# Nanobody mutations at the interface with SCY1-like protein 2

The target was SCY1-like protein 2 from Geodia barretti.

Target sequence: MLDALDKHIVHDHILPLLQQIPSRAPGVLMAILGIYHAVMKNKKIGMDKVLLATRILPFVVPLSVEPTLNVAQFKQFMVVIRDMLQSVETEQLTQLEQLSQMEEQTRSGVVFPPFPH

Starting nanobody, numbered sequentially along the chain: QVQLQESGGGLVQPGGSLRLSCAASGLTGSINSMGWFRQAPGKEREFVAMISRKSGSTDYADSVKGRFTISRDNGKNTVYLQMDSLKPEDTAVYYCAALRLYLTSAGQIHLYLSWGQGTQVTVSS

Backbone model:
Amino acid sequence: MLDALDKHIVHDHILPLLQQIPSRAPGVLMAILGIYHAVMKNKKIGMDKVLLATRILPFVVPLSVEPTLNVAQFKQFMVVIRDMLQSVETEQLTQLEQLSQMEEQTRSGVVFPPFPH
Amino acid sequence: QVQLQESGGGLVQPGGSLRLSCAASGLTGSINSMGWFRQAPGKEREFVAMISRKSGSTDYADSVKGRFTISRDNGKNTVYLQMDSLKPEDTAVYYCAALRLYLTSAGQIHLYLSWGQGTQVTVSS
């Protein structure tokens, strides 16, 4: 099902819809978490660092401390949250390393000779 | 289950207009958004427009912004796609779609994208 869907529809319609579900029953919370994780892992859709950091994690982290979760459910929330953070970290480090390599190449790659007389 | 029935397709000259309709029936209470996709011969099905049932907010593919307008009829679970300034590139089968979410009695979330049968739109001189 997810593989057949447009990335725009998933990110801009499906994911926000999950945040509007009024129930906080533990089973519903685990289902929401599972859908987010499946989208993040889907190779055609995925979630970039901006979506995860600014929209998904701010919703999921507070849910992890709902008092109705049992120990196993809380542990699963934390497994998924750590995976999301790792994805953000990896993408951000790759970008920053690329910028650093570009700056180093600029400094080392061009030497202008002195003007002749 | 949700059933979707499209109507309003046809043959029109470039620059012309058509209005598509889609009526939803069955378990319509689970519908959260409705919209339109299209599929030209030999191409993948692509997003055209979608409207949220609750908020009424709309979304359009870049290729149709400013030319197509999606709207809905409150309480009847019917959506419309007004297509203006039609181009030959808009020729396709247009499918109505409904994004459905419901909770089972066991607390599971079911999320589906339901499809209609399609209506042909042909833009030709």

All structures and outcomes were computed, so each verdict is a model's prediction and not a laboratory measurement.

## CDR2, CDR1 and an outlying CDR3 position

Trial 1 introduced D59V, which was predicted to be harmful. The binder's Asp59, in CDR2, had hydrogen-bonded to target His8 and rested against His13, despite the like charge of target Asp12 nearby. With valine, the model could not place the binder reliably. Polar pairing with the histidines probably mattered more than relief from repulsion, and the starting design remained the template.

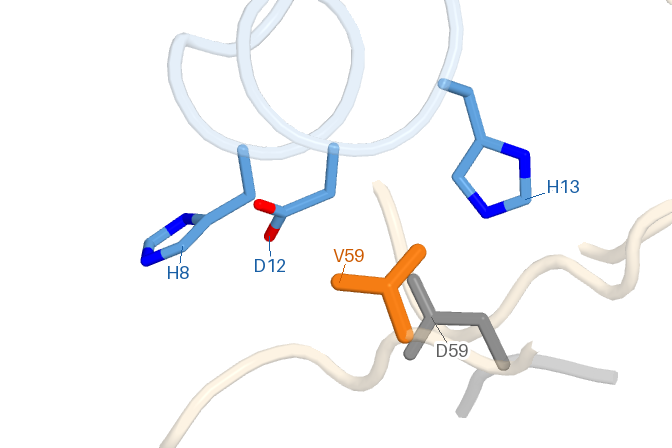
D59V is shown beside target His8, Asp12 and His13, with the old side chain gray, the new one orange and target residues blue. The close-ups each come from a single predicted structure, whose polar contacts are dashed; the description keeps to bonds found in a majority of the models.

In trial 2, Q108G in CDR3 was predicted to be harmless, though it brought no gain. Neither glutamine nor glycine made lasting contact with the target, while the binder's Leu103 shifted from target Val28 to Ile21. The mutation was not retained.

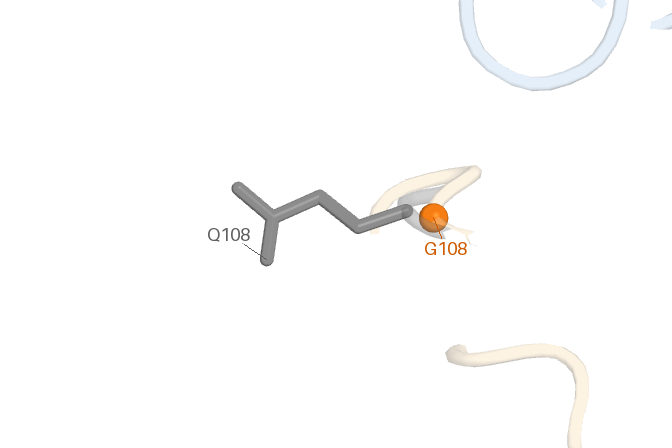
Q108G is shown with no target residue close enough to be drawn.

S33K, in trial 3, gave a better predicted binder. Ser33 in CDR1 had only grazed target His13, whereas lysine hydrogen-bonded to it and lay against both His13 and target Leu17. A long hydrocarbon stem with a polar tip seems suited to these neighboring polar and nonpolar residues. Although the binder's Asp59 lost some packing against His8, this variant became the template.

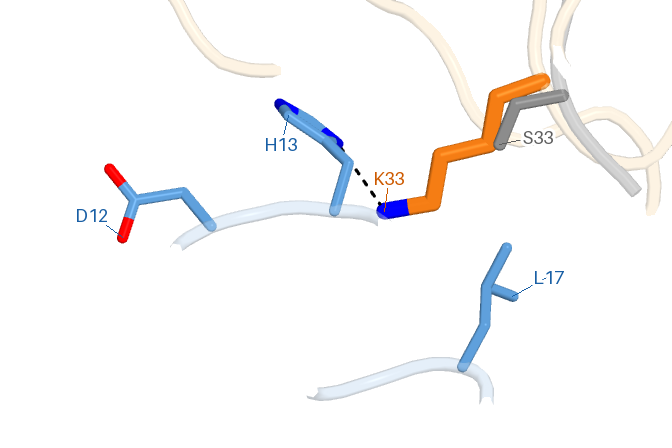
S33K is shown with target Asp12, His13 and Leu17.

## Position 50 and the CDR3 loop

Trial 4 combined M50L/G107E, and the modelled interface improved. In CDR2, Leu50 kept methionine's contact with target His13 but not with Ile9. In CDR3, Gly107 had merely brushed the target, while glutamate settled against target Gly27 and Val28, at the start of a helix. The binder's Phe37 lost contact with target Asp6. The added side chain at 107 may have helped, but the two effects could not be separated, and both mutations were carried forward.

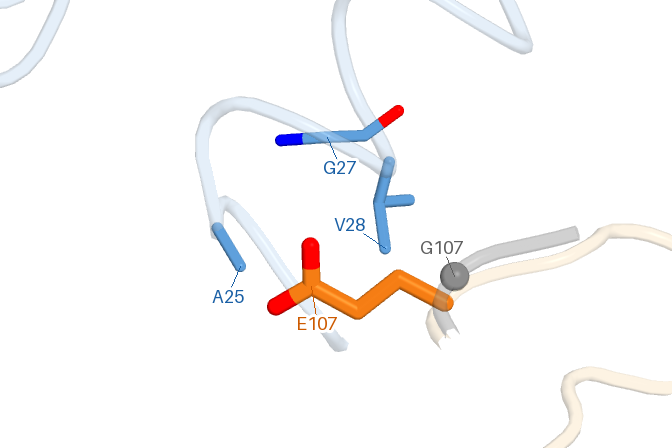
G107E is shown with target Ala25, Gly27 and Val28.

Y112A, tested in trial 5, was predicted to be neutral. Neither residue at this CDR3 position engaged the target consistently, which suggested that the aromatic ring was dispensable. The template kept its tyrosine.

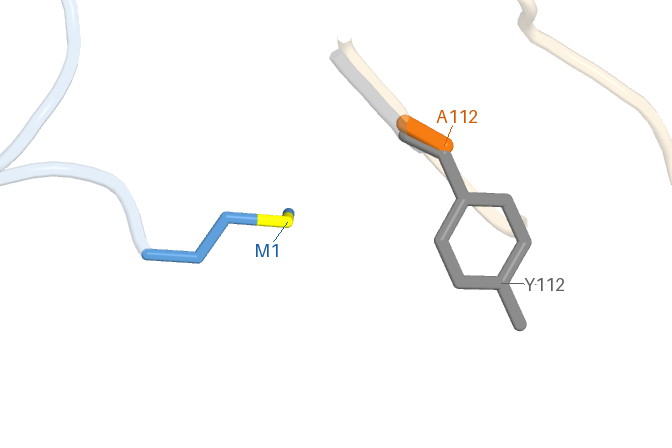
Y112A is shown near target Met1.

Trial 6 repeated Q108G on the current template and produced a poorer predicted binder. Position 108 again had no persistent target contact, but the binder's Leu101 lost target Leu18 and its Glu107 lost target Val28. A flexible glycine may have loosened the loop now that the adjacent residue lay against the target. Gln108 was kept; the same mutation had behaved differently in a different background.

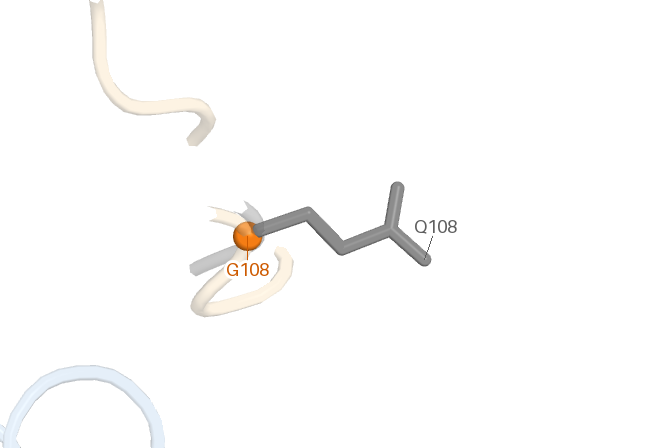
Q108G is shown on the later template, with no target residue within drawing range.

The CDR3 pair L101V/Y112R in trial 7 was predicted to be helpful. Leu101 had touched target Leu17, Leu18 and Ile21, while the shorter valine reached only Leu17. Arg112, like tyrosine, formed no stable contact with the target. The contacts did not explain the gain, and both mutations entered the template.

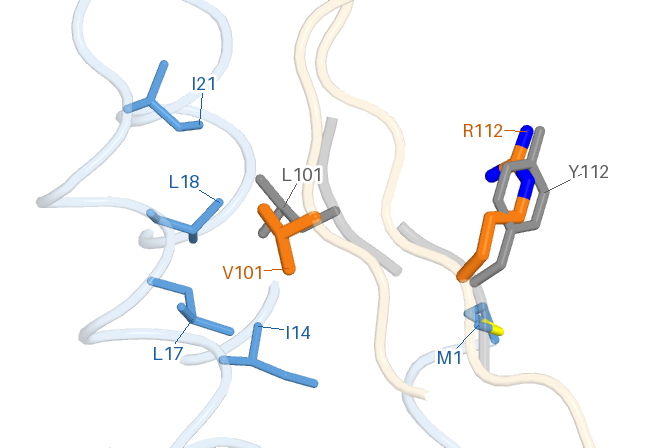
L101V/Y112R is shown with target Met1, Ile14, Leu17, Leu18 and Ile21.

## The surface around target His13, Ile14 and Leu17

With K33L/L111N in trial 8, the modelled interface deteriorated sharply. No dependable binding arrangement emerged. Leucine could not supply the hydrogen bond from binder Lys33 to target His13, and asparagine put a polar amide where Leu111 of CDR3 had met target Ile14. Either change could have been responsible, and neither was kept.

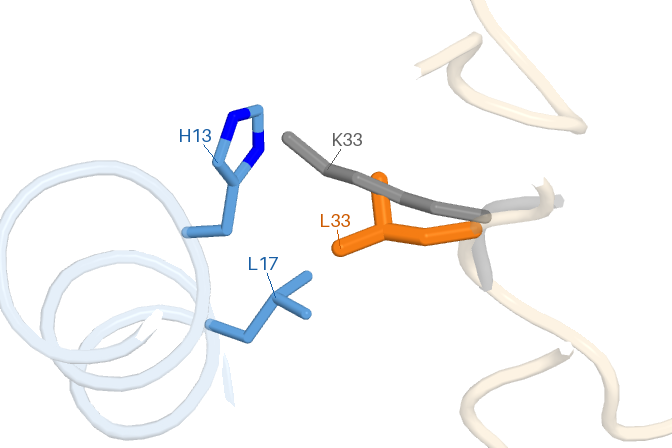
K33L is shown with target His13 and Leu17, with the variant laid onto the template's pose.

Trial 9 tested L50M/L103M, a much poorer predicted binder. Met50 recovered contact with target Ile9, while Met103 in CDR3 kept target Val28 but gave up Ile21. The binder's Lys33 and Leu99 both lost target Leu17, and its Glu107 exchanged Val28 for Gly27. These indirect losses suggested that the flexible methionines, alone or together, had disturbed the fit. The pair was discarded.

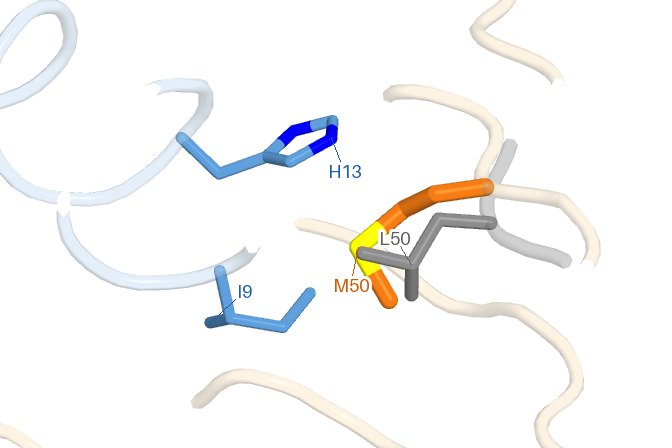
L50M is shown with target Ile9 and His13.

In trial 10, L111D alone was predicted to be very harmful. The binder's leucine had rested against target Ile14, but aspartate made no lasting contact, and a new contact between binder Leu99 and target His13 did not compensate. A carboxylate is costly to strip of water beside a hydrocarbon side chain, so this site probably needed a nonpolar partner. Leu111 stayed in the template.

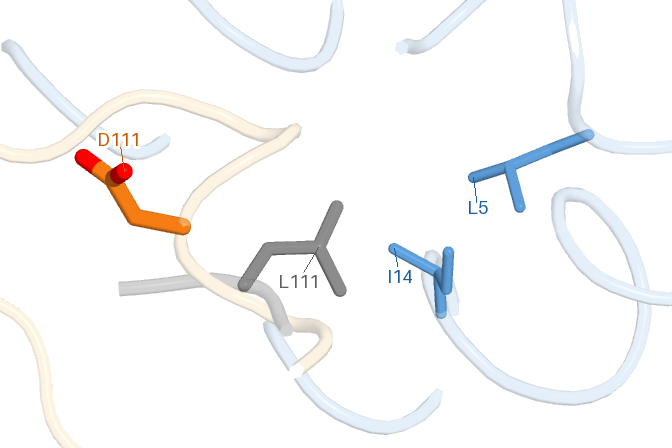
L111D is shown with target Leu5 and Ile14.

The modelled interface deteriorated severely in trial 11, with L50I/D59V in CDR2. The binder's position on the target became uncertain. In the template, Leu50 touched target His13, and Asp59 hydrogen-bonded to both His8 and His13. Valine could form neither bond and had already been unfavorable alone, so the effect of the branched isoleucine remained unresolved. Both mutations were dropped.

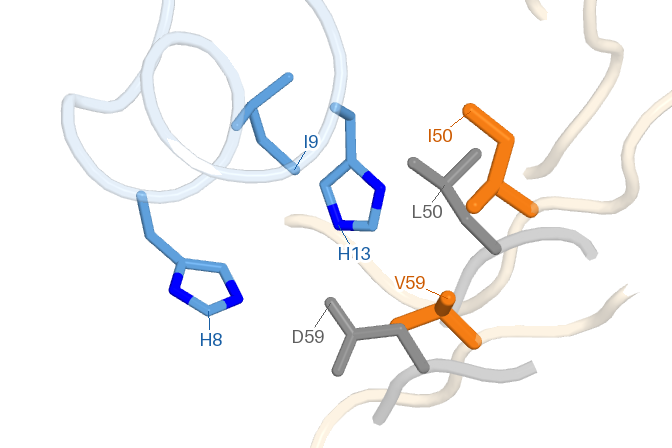
L50I/D59V is shown with target His8, Ile9 and His13.

K33L/L99I, in trial 12, yielded a far poorer predicted binder. Leu33 still touched target His13 and Leu17 but lacked lysine's hydrogen bond. In CDR3, Ile99 kept target Ile14 and lost Leu17. Elsewhere, binder Leu50 gained target Ile9 as Phe37 lost it, and binder Leu111 reached target Met1. The missing bond and the altered branching at 99 were both plausible causes, and the template was unchanged.

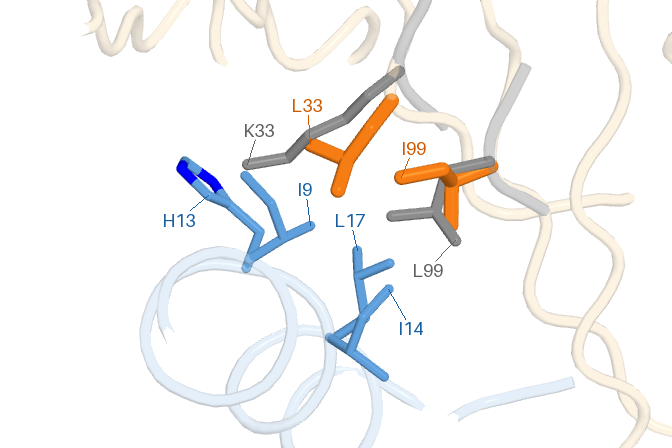
K33L/L99I is shown with target Ile9, His13, Ile14 and Leu17.

Trial 13 paired N32R/D59G, which was predicted to be strongly harmful. The model found no trustworthy placement for this variant. Asn32 in CDR1 had lain against target Leu17, where a long, charged arginine may have fitted poorly, and glycine removed the side chain that bonded to target His8 and His13. The result was consistent with a need for Asp59 without isolating it, and the pair was rejected.

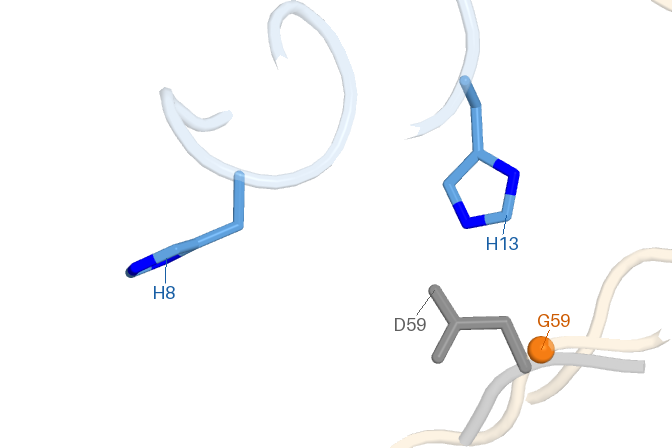
D59G is shown with target His8 and His13.

For L99E/L111K in trial 14, the modelled interface deteriorated greatly and the binding mode was left undefined. Both binder leucines had covered target Ile14, and Leu99 had also reached Leu17. Placing charges against this hydrophobic helix face was the likely problem. As with aspartate and asparagine, a polar residue at 111 accompanied a large loss, and both leucines were retained.

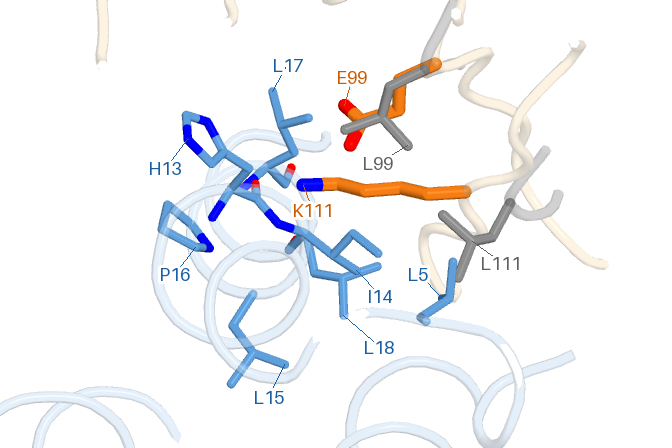
L99E/L111K is shown with target residues including Leu5, Ile14 and Leu17, with the variant superposed on the template's pose.

## The Ile21 and Val28 region and the adjoining helix

Trial 15 introduced V101M/L103G in CDR3, and the variant was a much poorer predicted binder. Met101 extended from target Leu17 to Ile21, but Gly103 lost the contacts that leucine had made with target Ile21 and Val28. The binder's Lys33, Glu107 and Ile109 lost target Leu17, Val28 and Ile35, respectively. Its Ile109 gained Val28 and its Glu44 formed a salt bridge with target Lys44, but these did not offset the damage. The loop may have shifted, and neither mutation was kept.

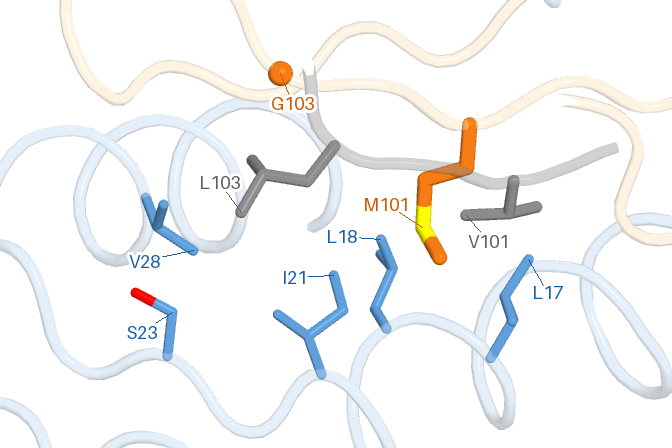
V101M/L103G is shown with target Leu17, Leu18, Ile21, Ser23 and Val28.

D59T/L103V, in trial 16, was predicted to be highly harmful. The complex could not be modelled with confidence. Threonine can hydrogen-bond, but it lacks the charge that probably suited binder Asp59 to target His8 and His13. Valine also shortened the side chain facing target Ile21 and Val28. Every variant lacking Asp59 had fared poorly, which made that loss the likelier cause, and the template stood.

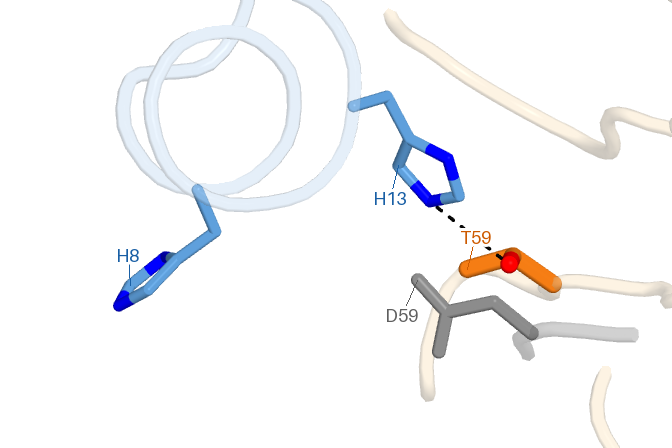
D59T is shown with target His8 and His13.

In trial 17, N32I/K33L in CDR1 caused the modelled interface to deteriorate drastically. No reliable docking arrangement was obtained. Both original residues had touched target Leu17, so nonpolar replacements were chemically plausible, but the hydrogen bond from Lys33 to target His13 was again forfeited. Leu33 had accompanied a large loss each time, though always with another mutation. The pair was not adopted.

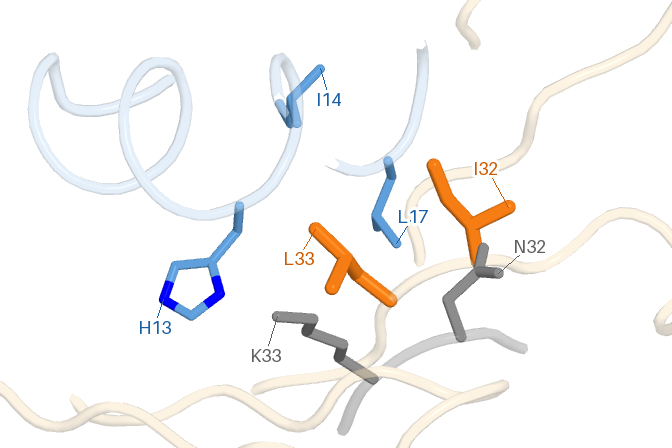
N32I/K33L is shown with target His13, Ile14 and Leu17.

Trial 18 made L103S alone, which was predicted to be helpful. Serine gave up target Ile21 but kept Val28. Meanwhile, the binder's Val101 gained target Leu18, and its Glu107 reached target Ala25 and hydrogen-bonded to the backbone of target Gly27. A small side chain may have let CDR3 settle more closely without the flexibility of glycine, although the earlier replacements at 103 had never been tested singly. The mutation was retained.

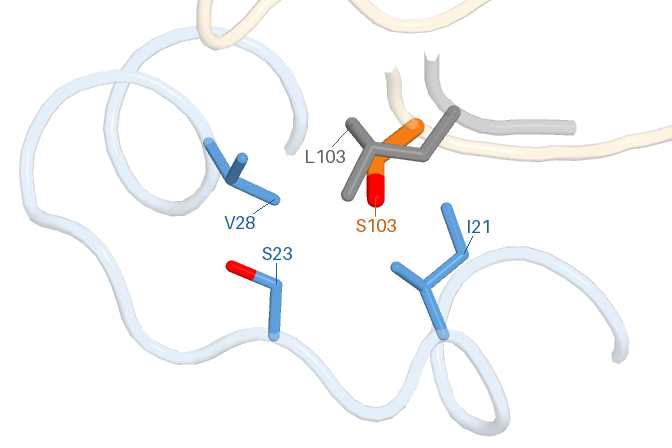
L103S is shown with target Ile21, Ser23 and Val28.

## The whole interface

The best design came from trial 18 and carried S33K/M50L/L101V/L103S/G107E/Y112R. It was a far better predicted binder than the starting nanobody, and its interface was modelled with confidence.

Final sequence: QVQLQESGGGLVQPGGSLRLSCAASGLTGSINKMGWFRQAPGKEREFVALISRKSGSTDYADSVKGRFTISRDNGKNTVYLQMDSLKPEDTAVYYCAALRVYSTSAEQIHLRLSWGQGTQVTVSS

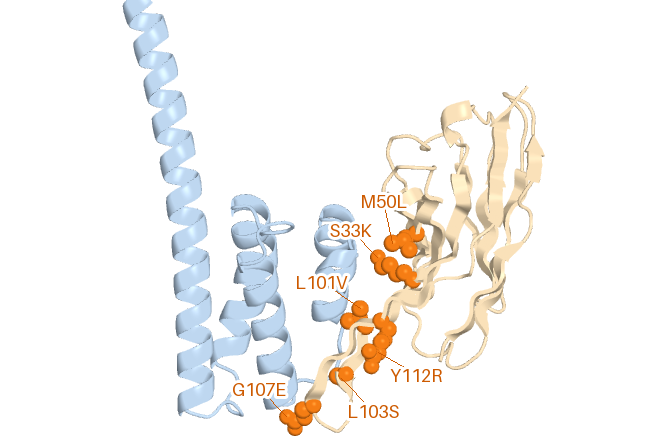
The final complex is shown with the target pale blue, the binder pale orange and the side chains that differ from the start as orange spheres.

The predictions favored polar partners for target His8 and His13: aspartate at binder position 59 and a long hydrogen-bond donor, lysine, at 33. Around them, binder Leu50 touched His13, framework Phe37 and Phe47 covered target Ile9, and Asn32 met target Leu17.

On the target's hydrophobic face, the predictions favored aliphatic side chains from CDR3. Leu99 and Leu111 covered target Ile14, and Val101 met target Leu17, Leu18 and Ile21. Binder Ile109, never mutated, spanned the surface from target Leu18 to Ile35. Near target Val28, the preferred arrangement was a small serine at 103 with a glutamate at 107 that could bond to the backbone of target Gly27.

The clearest changes to avoid were loss of Asp59, a charged or polar residue at 111, and glycine at 108 beside Glu107. Paired mutations also argued, less directly, against leucine at 33 and against replacing Leu99. Greater bulk or hydrophobicity alone did not reliably improve predicted binding.